# Side-chain changes in a nanobody against a DUF5615 domain-containing protein

Target, the DUF5615 domain-containing protein: MRFLVDECTGSKVARWLRDRGYEVFSVYDEARGISDDEVLEKALNENWILITNDKDFGDKVFREGSSHRGIVFLRLENERATNKINKLQLLLENYADRLPEQFVVVTENKVRFASP

Starting nanobody (VHH): QVQLQESGGGLVQPGGSLRLSCAASGTIVSSHIMGWYRQAPGKERELVASILTDGSTKYAESVEGRFTISRDNVKNTLYLQMNSLKPEDTAMYYCRDFSSRSWGQGTQVTVSS

Structure prediction before any mutation:
């Protein structure tokens, strides 16, 4: 799987995913300053699963009808990198084969697959 | 391999204009999101302008109304037209293909009286 890590999600998350052998593009490290529209276009055209904690991507998909190749939305109260990594580790251990093409909401306590 | 060659920088007086060019190979400028970054001495690189594949454009607040990004699909070239230049626009300017991880060498713009 190929992961596009959004700017606000951060470079520590991207590094952790690379260390586990995934292909990763980090917006913070490699394309800082691009907009949400540019992030989505890249993810769609190049087949990345987007990892983000920006709620605006939910609006783009469900309200505006934007296409994607998979989105992991981290809706966490604790936004420290270690917490993001812990939740991503659990997500990948339990749901990795279900992430392509899905909008996945990750909270402190659960994983939810959202439909338009 | 994506290769980007920036040119058109130079020394210019405040209020002057420059047009930067970015000749691309190994990529098609109309098929990817393209942009211009700049880096002033002692500062981080900042995105100043970008153009999406559909041709829509985005600008940093500090350059909006003064800078224009465009492309020539026949020449496979990205442009940055810079008008009403100010001393704070002094920087090394870099072309970027957002599907690539490579950076070009950049072209220096210096705005000084």
């Amino acid at each position: 799987m190929r992961f596009l890590v959004d700017e606000c999600t951060g470079s520590k998350v991207a590094r952790w995913l690379r260390d586990r052998g995934y292909e990763v593009f980090s917006v913070y490290d490699e394309a800082r300053g691009i907009s949400d529209d540019e992030v989505l276009e890249k993810a769609l055209n190049e087949n990345w699963i987007l990892i983000t904690n920006d709620k605006d991507f939910g609006d783009k998909v469900f309200r505006e009808g934007s296409s994607h190749r998979g989105i992991v939305f981290l809706r966490l109260e604790n936004e420290r990198a270690t917490n993001k990594i812990n939740k991503l580790q659990l997500l990948l251990e339990n749901y990795a084969d279900r992430l392509p093409e899905q909008f996945v909401v990750v909270t402190e306590n659960k994983v939810r697959f959202a439909s338009p | 391999q994506v290769q980007l060659q920036e040119s058109g920088g130079g020394l210019v007086q405040p209020g002057g204009s420059l047009r930067l060019s970015c000749a691309a190979s190994g990529t098609i400028v109309s098929s990817h999101i393209m942009g211009w970054y700049r880096q002033a001495p002692g500062k981080e690189r900042e995105l100043v302008a970008s153009i999406l594949t559909d041709g829509s454009t985005k600008y940093a607040e500090s350059v909006e109304g003064r800078f224009t990004i465009s492309r020539d699909n026949v020449k496979n070239t990205l442009y940055l037209q810079m008008n009403s230049l100010k001393p704070e626009d002094t920087a090394m300017y870099y072309c970027r293909d957002f599907s690539s991880r490579s950076w070009g060498q950049g072209t220096q713009v210096t705005v000084s009286s």

Numbering is sequential along each chain, not by an antibody scheme. The site on the target centred on a loop from Ala31 to Ser35, flanked by helical residues, many of them acidic: Glu30, Asp37, Glu38 and Glu41. A strand carrying Val24 and Phe25 lay to one side. The nanobody met this surface with all three CDRs and with framework residues Tyr37 and Leu47.

All structures and binding effects here came from computation, not from experiment. Each step was built on and compared with the best design so far, called the reference.

## Step 1: Phe98 to Tyr

Carrying Phe98 to Tyr in CDR3, the binder was predicted to attach less firmly. The Phe ring had rested on the target's Ala31 and Ile34, while its backbone hydrogen bonded to target Lys42. The variant had no reliable pose, but a hydroxyl may have been unwelcome on that nonpolar patch. Phe stayed.

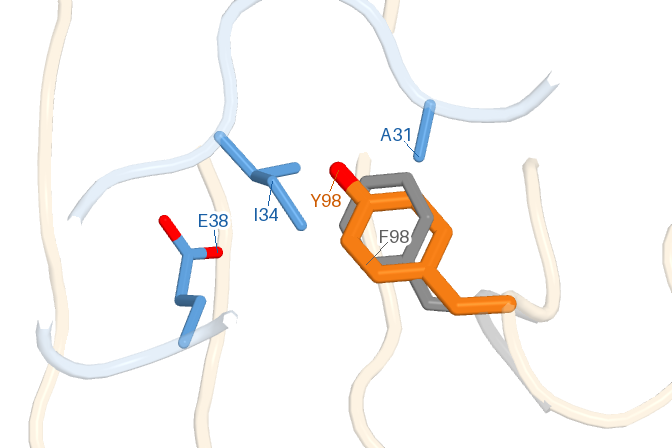
Phe98 to Tyr near target Ala31, Ile34 and Glu38, with the old side chain gray, the new one orange and target residues blue. In every panel, a dashed line is a polar contact in that particular model; a bond that most other predictions lack is treated as absent in the text.

## Step 2: Thr53 to Arg and Phe98 to Glu

For Thr53 to Arg with Phe98 to Glu, the computed verdict was an impaired binder, and both were dropped. Thr53, in CDR2, had hydrogen bonded to the target's Glu41 through both side chain and backbone. The variant could not be placed with confidence. Putting a charge on the nonpolar patch under binder position 98 was a plausible cause, though the pairing left that unproven.

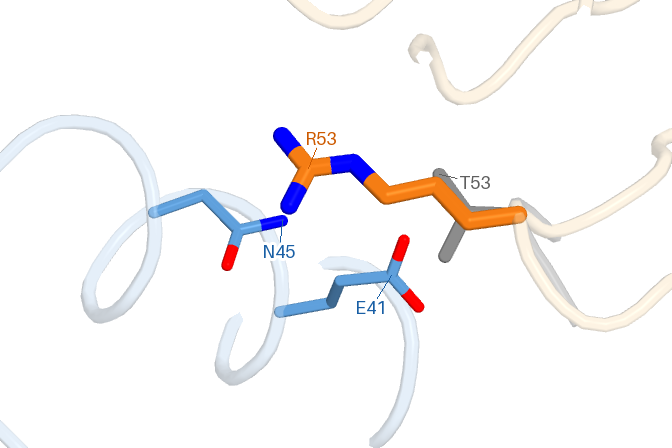
Thr53 to Arg near target Glu41 and Asn45, with the variant laid onto the reference pose.

## Step 3: Ile33 to Pro

Changing Ile33 to Pro in CDR1 meant a predicted loss in complex formation, so Ile stayed. It had packed against the target's Glu38 and Glu41, whose side chains have nonpolar stems. No dependable pose emerged with Pro, which has less reach, lacks a backbone NH and may have distorted the chain.

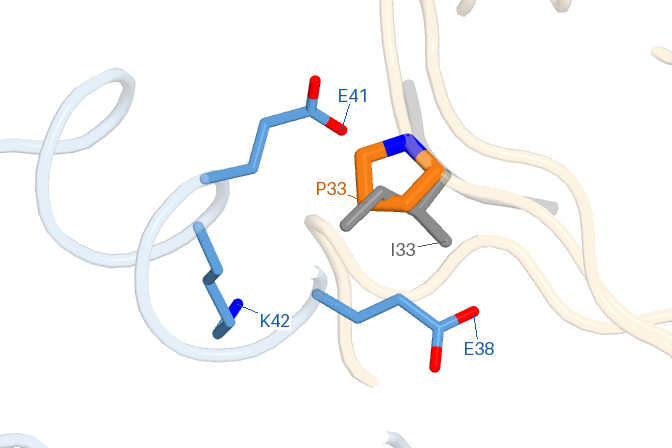
Ile33 to Pro beside target Glu38, Glu41 and Lys42.

## Step 4: Thr53 to His and Arg96 to Lys

Thr53 to His with Arg96 to Lys appeared to impair predicted binding, and neither was kept. These changes touched the binder's hydrogen bonds to target Glu41, from Thr53, and to the backbone of target Glu30, from Arg96 in CDR3. With the new pose uncertain, the loss could not be assigned to either.

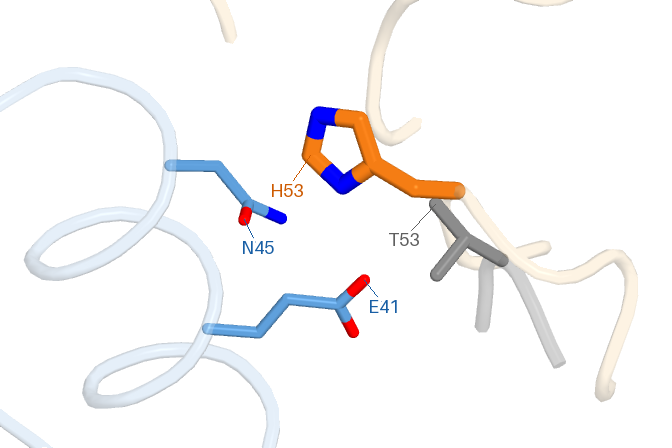
Thr53 to His near target Glu41 and Asn45.

## Step 5: Ile33 to Ala and Leu52 to Phe

Engineered into the reference, Ile33 to Ala and Leu52 to Phe loosened modelled binding and were discarded. Both original residues had leaned on the target's Glu38 and Glu41. Shrinking one and enlarging the other may have spoiled their joint fit, but there was no trustworthy pose to check.

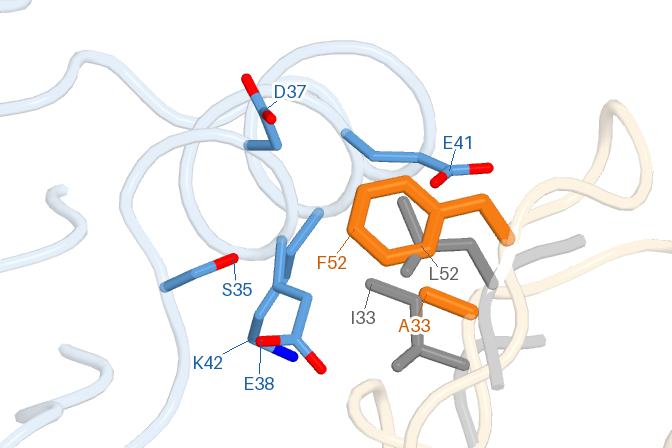
Ile33 to Ala and Leu52 to Phe around target Asp37, Glu38, Glu41 and Lys42.

## Step 6: Ser50 to Arg and Leu52 to Asn

With Ser50 to Arg and Leu52 to Asn in CDR2, the binder was expected to underperform the reference, which stood. Ser50 had hydrogen bonded to target Glu38. Arg complements an acid in charge but needs far more room, and Asn gives up Leu's greasy surface. Either could have mattered, and the pose was unresolved.

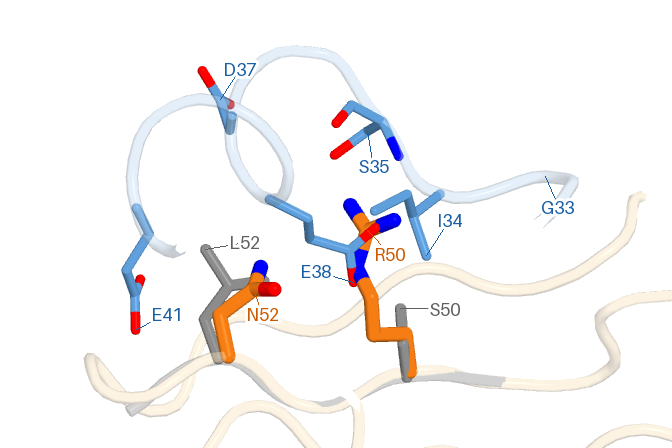
Ser50 to Arg and Leu52 to Asn near target Ile34, Glu38 and Glu41, laid onto the reference pose.

## Step 7: Lys58 to Ala

Carrying Lys58 to Ala in CDR2, the binder was predicted to hold the target more weakly. Lys had lain against the target's Ser35 and formed a salt bridge with its Asp37. The variant gave no convincing pose, and Ala presumably lacked both the reach and the charge for that job. Lys was retained.

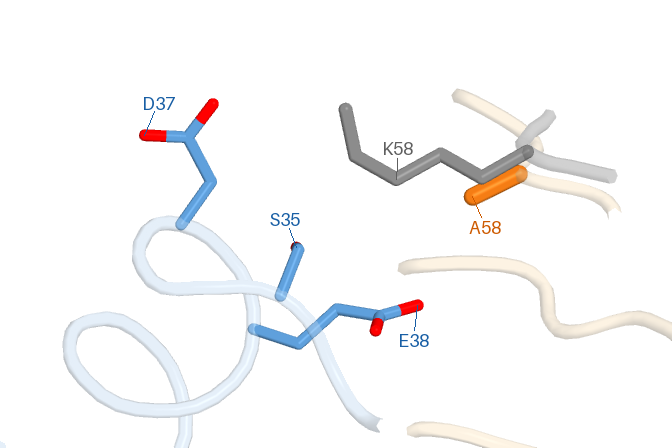
Lys58 to Ala near target Ser35, Asp37 and Glu38.

## Step 8: Ser100 to Thr

The computed verdict on Ser100 to Thr in CDR3 was a much improved binder, which became the reference. Neither residue touched the target steadily. Elsewhere, binder Ser99 gained a hydrogen bond to target Glu46 and binder Tyr37 settled on target Ala31, while binder Arg101 stopped packing on target Glu30. The effect was probably indirect, with the branched Thr favouring a different loop shape.

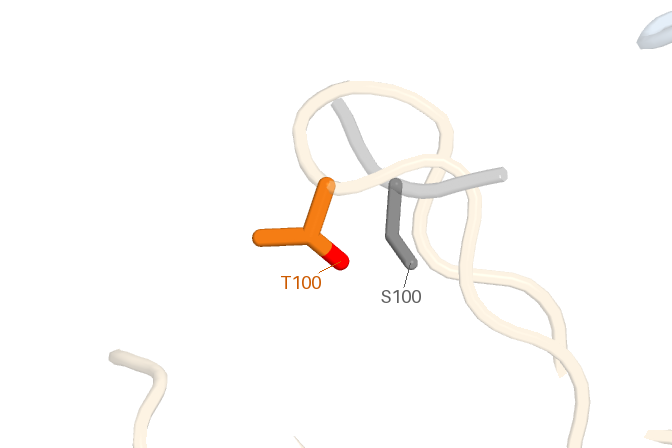
Ser100 to Thr, with no target residue close enough to be drawn.

## Step 9: Leu52 to Met

Leu52 to Met brought a large predicted gain in complex formation and was carried forward. Met kept Leu's packing on the target's Glu38 and Glu41 and also reached its Asp37, although binder Tyr37 lost its packing on target Ala31. A longer, unbranched side chain likely draped better across the helix.

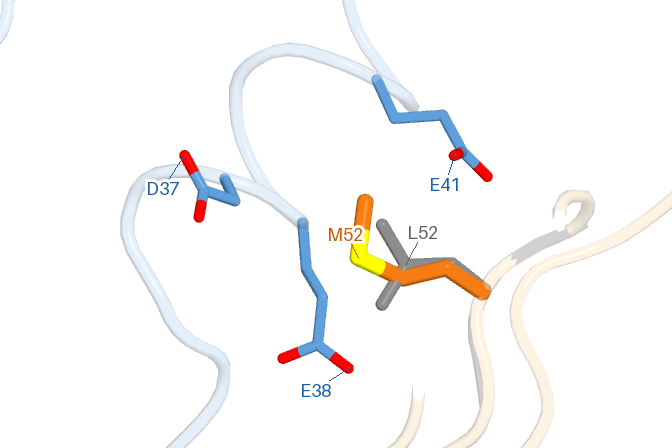
Leu52 to Met against target Asp37, Glu38 and Glu41.

## Step 10: Ile33 to Thr and Ser50 to Arg

Ile33 to Thr with Ser50 to Arg appeared to impair modelled binding severely, and both were rejected. By now Ile33 packed on the target's Lys42 as well as Glu38 and Glu41, and Ser50 still bonded to that Glu38. No reliable pose was found. Thr offered less nonpolar surface and Arg may have been crowded, but their effects could not be separated.

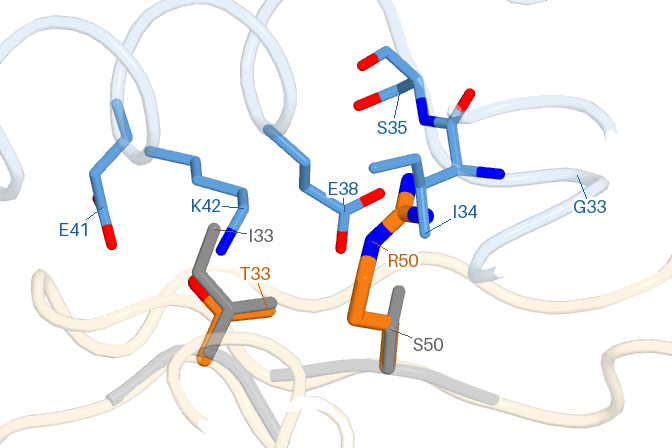
Ile33 to Thr and Ser50 to Arg near target Ile34, Glu38, Glu41 and Lys42, laid onto the reference pose.

## Step 11: Phe98 to Trp

Introduced into the reference, Phe98 to Trp greatly loosened predicted binding, so Phe stayed. Trp kept the packing on target Ala31 and Ile34 and the backbone bond to target Lys42, and even reached target Phe25. The contacts therefore did not explain the loss. Taken with the Tyr result, it suggested a spot suited to a plain phenyl ring.

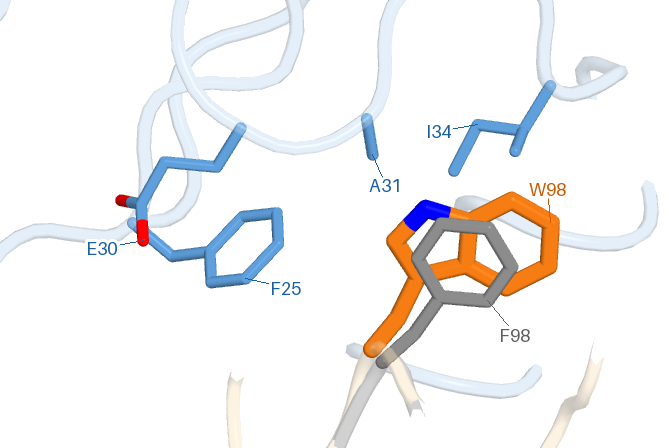
Phe98 to Trp among target Phe25, Glu30, Ala31 and Ile34.

## Step 12: Arg101 to Tyr

With Arg101 to Tyr in CDR3, the binder was expected to fall far short of the reference, and Arg remained. Despite sitting near the target's like-charged Arg18, it had formed a salt bridge with target Glu30, bonded to the Val24 backbone and packed on Phe25. Tyr kept the latter two interactions but only packed on Glu30. Binder Arg96 took up a salt bridge with that glutamate, apparently not enough to compensate, and binder Ser99 lost its bond to target Glu46.

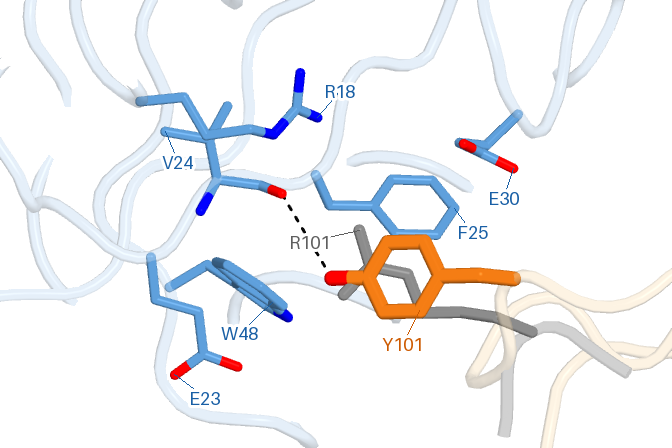
Arg101 to Tyr near target Arg18, Val24, Phe25 and Glu30.

## Step 13: Arg96 to Lys

Carrying Arg96 to Lys alone, the binder was predicted to attach far less firmly. Arg had hydrogen bonded to the backbone of target Glu30, whereas Lys hardly grazed that residue. Since the charge was unchanged, Arg's reach and flat guanidinium group were probably what counted. Arg was kept.

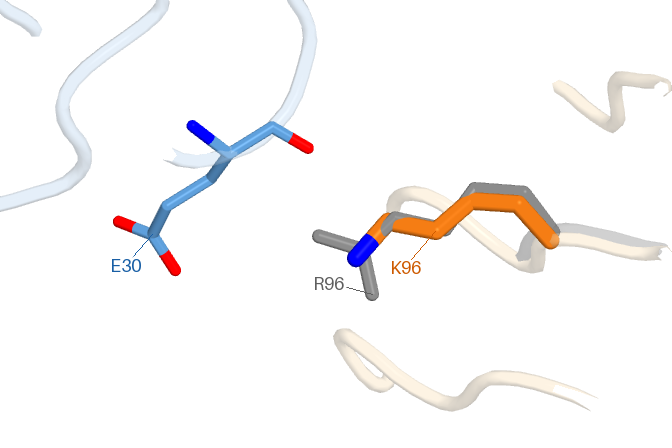
Arg96 to Lys beside target Glu30.

## Step 14: Ser50 to Leu

For Ser50 to Leu, the computed verdict was a badly impaired binder, so Ser stayed. Leu could not replace the hydroxyl's hydrogen bond to target Glu38, and the complex had no well-defined pose. Together with the Arg variants, this suggested a tight space suited to a small polar residue.

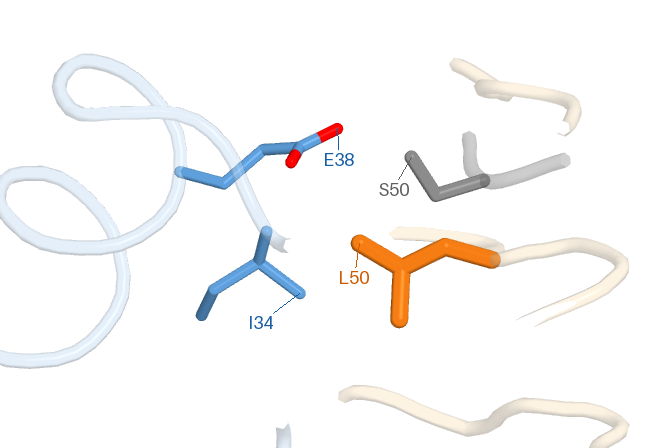
Ser50 to Leu near target Ile34 and Glu38.

## Step 15: Arg101 to Gln

Arg101 to Gln meant a large predicted loss in complex formation and was set aside. Gln merely packed on target Glu30, giving up the salt bridge and the contacts with target Val24 and Phe25. Binder Arg96 again paired with Glu30 and binder Tyr37 regained target Ala31, but the binder's Ser99 and Ile33 let go of target Glu46 and Lys42, respectively. Polarity without charge seemed insufficient.

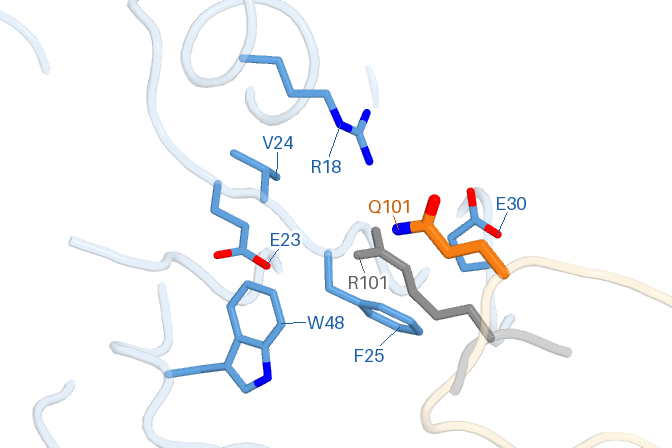
Arg101 to Gln near target Arg18, Val24, Phe25 and Glu30.

## Step 16: Arg101 to Ile

Arg101 to Ile appeared to weaken modelled binding sharply, leaving the reference unchanged. Ile packed on the target's Phe25 and Glu30 but made no bond to its Val24. Like Tyr and Gln, it lost both the salt bridge and binder Ser99's bond to target Glu46. Those shared losses likely outweighed any relief from repulsion by target Arg18.

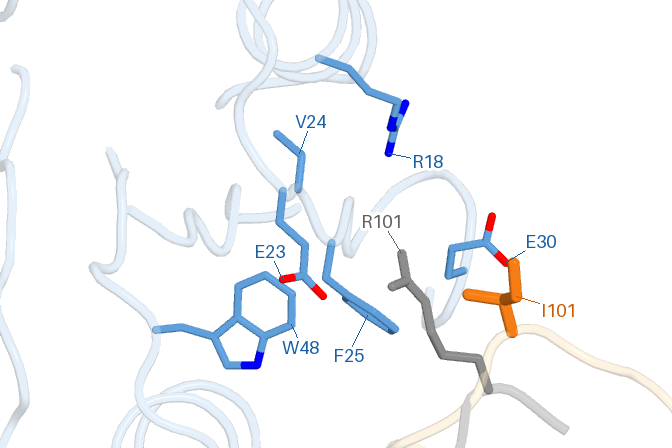
Arg101 to Ile near target Arg18, Val24, Phe25 and Glu30.

## Step 17: Ile28 to Thr and Ile33 to Leu

Built into CDR1 of the reference, Ile28 to Thr and Ile33 to Leu tightened predicted binding, and both were adopted. Binder position 28 had no steady target contact before or after. Leu33 kept the packing on target Glu38 but traded the target's Glu41 and Lys42 for its Ile34. That hydrophobic pairing may have helped, though neither change was tested alone.

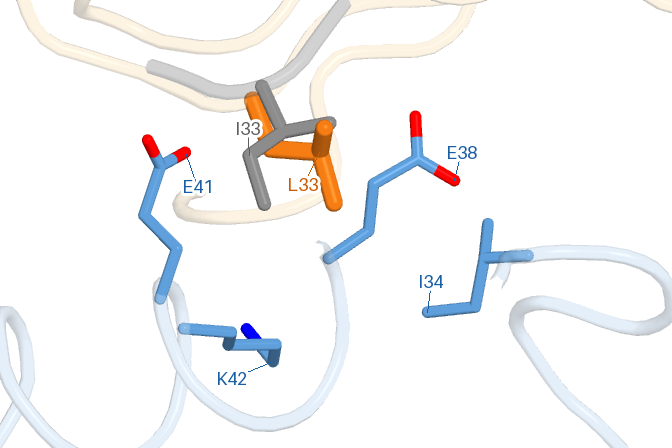
Ile33 to Leu among target Ile34, Glu38, Glu41 and Lys42.

## Step 18: Met52 to Phe and Thr100 to Ser

With Met52 to Phe and Thr100 to Ser, the binder was expected to underperform the reference by a wide margin, and both were dropped. Phe covered the same target residues as Met: Asp37, Glu38 and Glu41. Binder Ser99 lost target Glu46 and binder Leu47 lost target Gly33, while binder Arg101 packed on target Glu30 again. This partly mirrored step 8, pointing to the return of Ser100, though the rigid Phe could also have contributed.

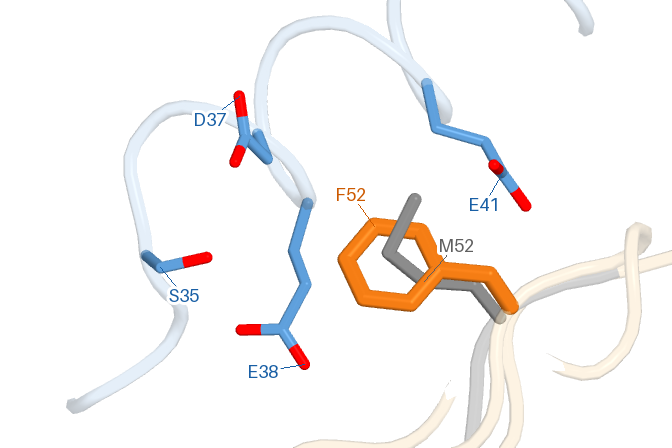
Met52 to Phe beside target Ser35, Asp37, Glu38 and Glu41.

## Step 19: Thr53 to Ile

Carrying Thr53 to Ile, the binder was predicted to attach about as firmly, so the reference kept Thr. Ile lost the side-chain hydrogen bond to target Glu41 but retained the backbone bond and packing, and reached target Asn45. Binder Asp54 added a backbone bond to Glu41. These gains seemed to offset the missing hydroxyl.

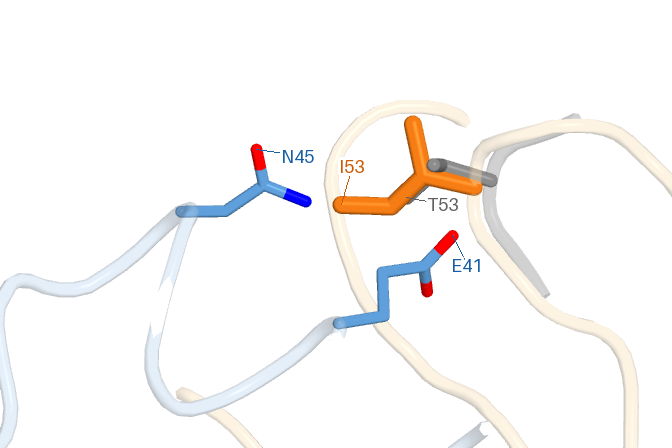
Thr53 to Ile near target Glu41 and Asn45.

## The resulting design

The best design came from step 17 and carried Ile28 to Thr, Ile33 to Leu, Leu52 to Met and Ser100 to Thr. It was predicted to bind far better than the start, with a confidently modelled interface.

Final nanobody: QVQLQESGGGLVQPGGSLRLSCAASGTTVSSHLMGWYRQAPGKERELVASIMTDGSTKYAESVEGRFTISRDNVKNTLYLQMNSLKPEDTAMYYCRDFSTRSWGQGTQVTVSS

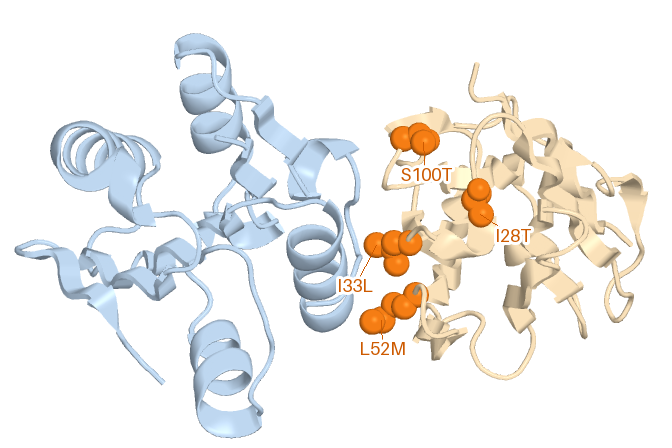
The final complex, with the target pale blue, the binder pale orange and side chains differing from the start shown as orange spheres.

## What this target wants from a binder

Along the target's acidic helix, the predictions favoured nonpolar packing mixed with well-placed hydrogen bonds. That meant Met at binder position 52 across target Asp37, Glu38 and Glu41, a sizeable aliphatic residue such as Leu at 33, and a small Ser at 50 bonding to Glu38. Binder position 53 accepted Thr or Ile, both keeping a backbone bond to Glu41. Lys58 was preferred to Ala, although in the final model it packed on target Ser35 without its earlier salt bridge.

In CDR3, they favoured Phe98 on target Ala31 and Ile34, Arg96 reaching the target's Glu30 backbone, and Arg101 pairing with that glutamate's charge. Thr100 seemed to help indirectly, accompanying Ser99's bond to target Glu46. The binder's framework also held the target loop, with Leu47 on Gly33 and Ile34, and Tyr37 and Glu44 engaging Arg32, though these positions were never varied.

The predictions argued against Pro at binder position 33, bulk at 50, Lys at 96, larger rings at 98 and neutral residues at 101. An acidic site was no general invitation to add positive charge, since every variant with a new Arg fared worse, albeit always alongside another change.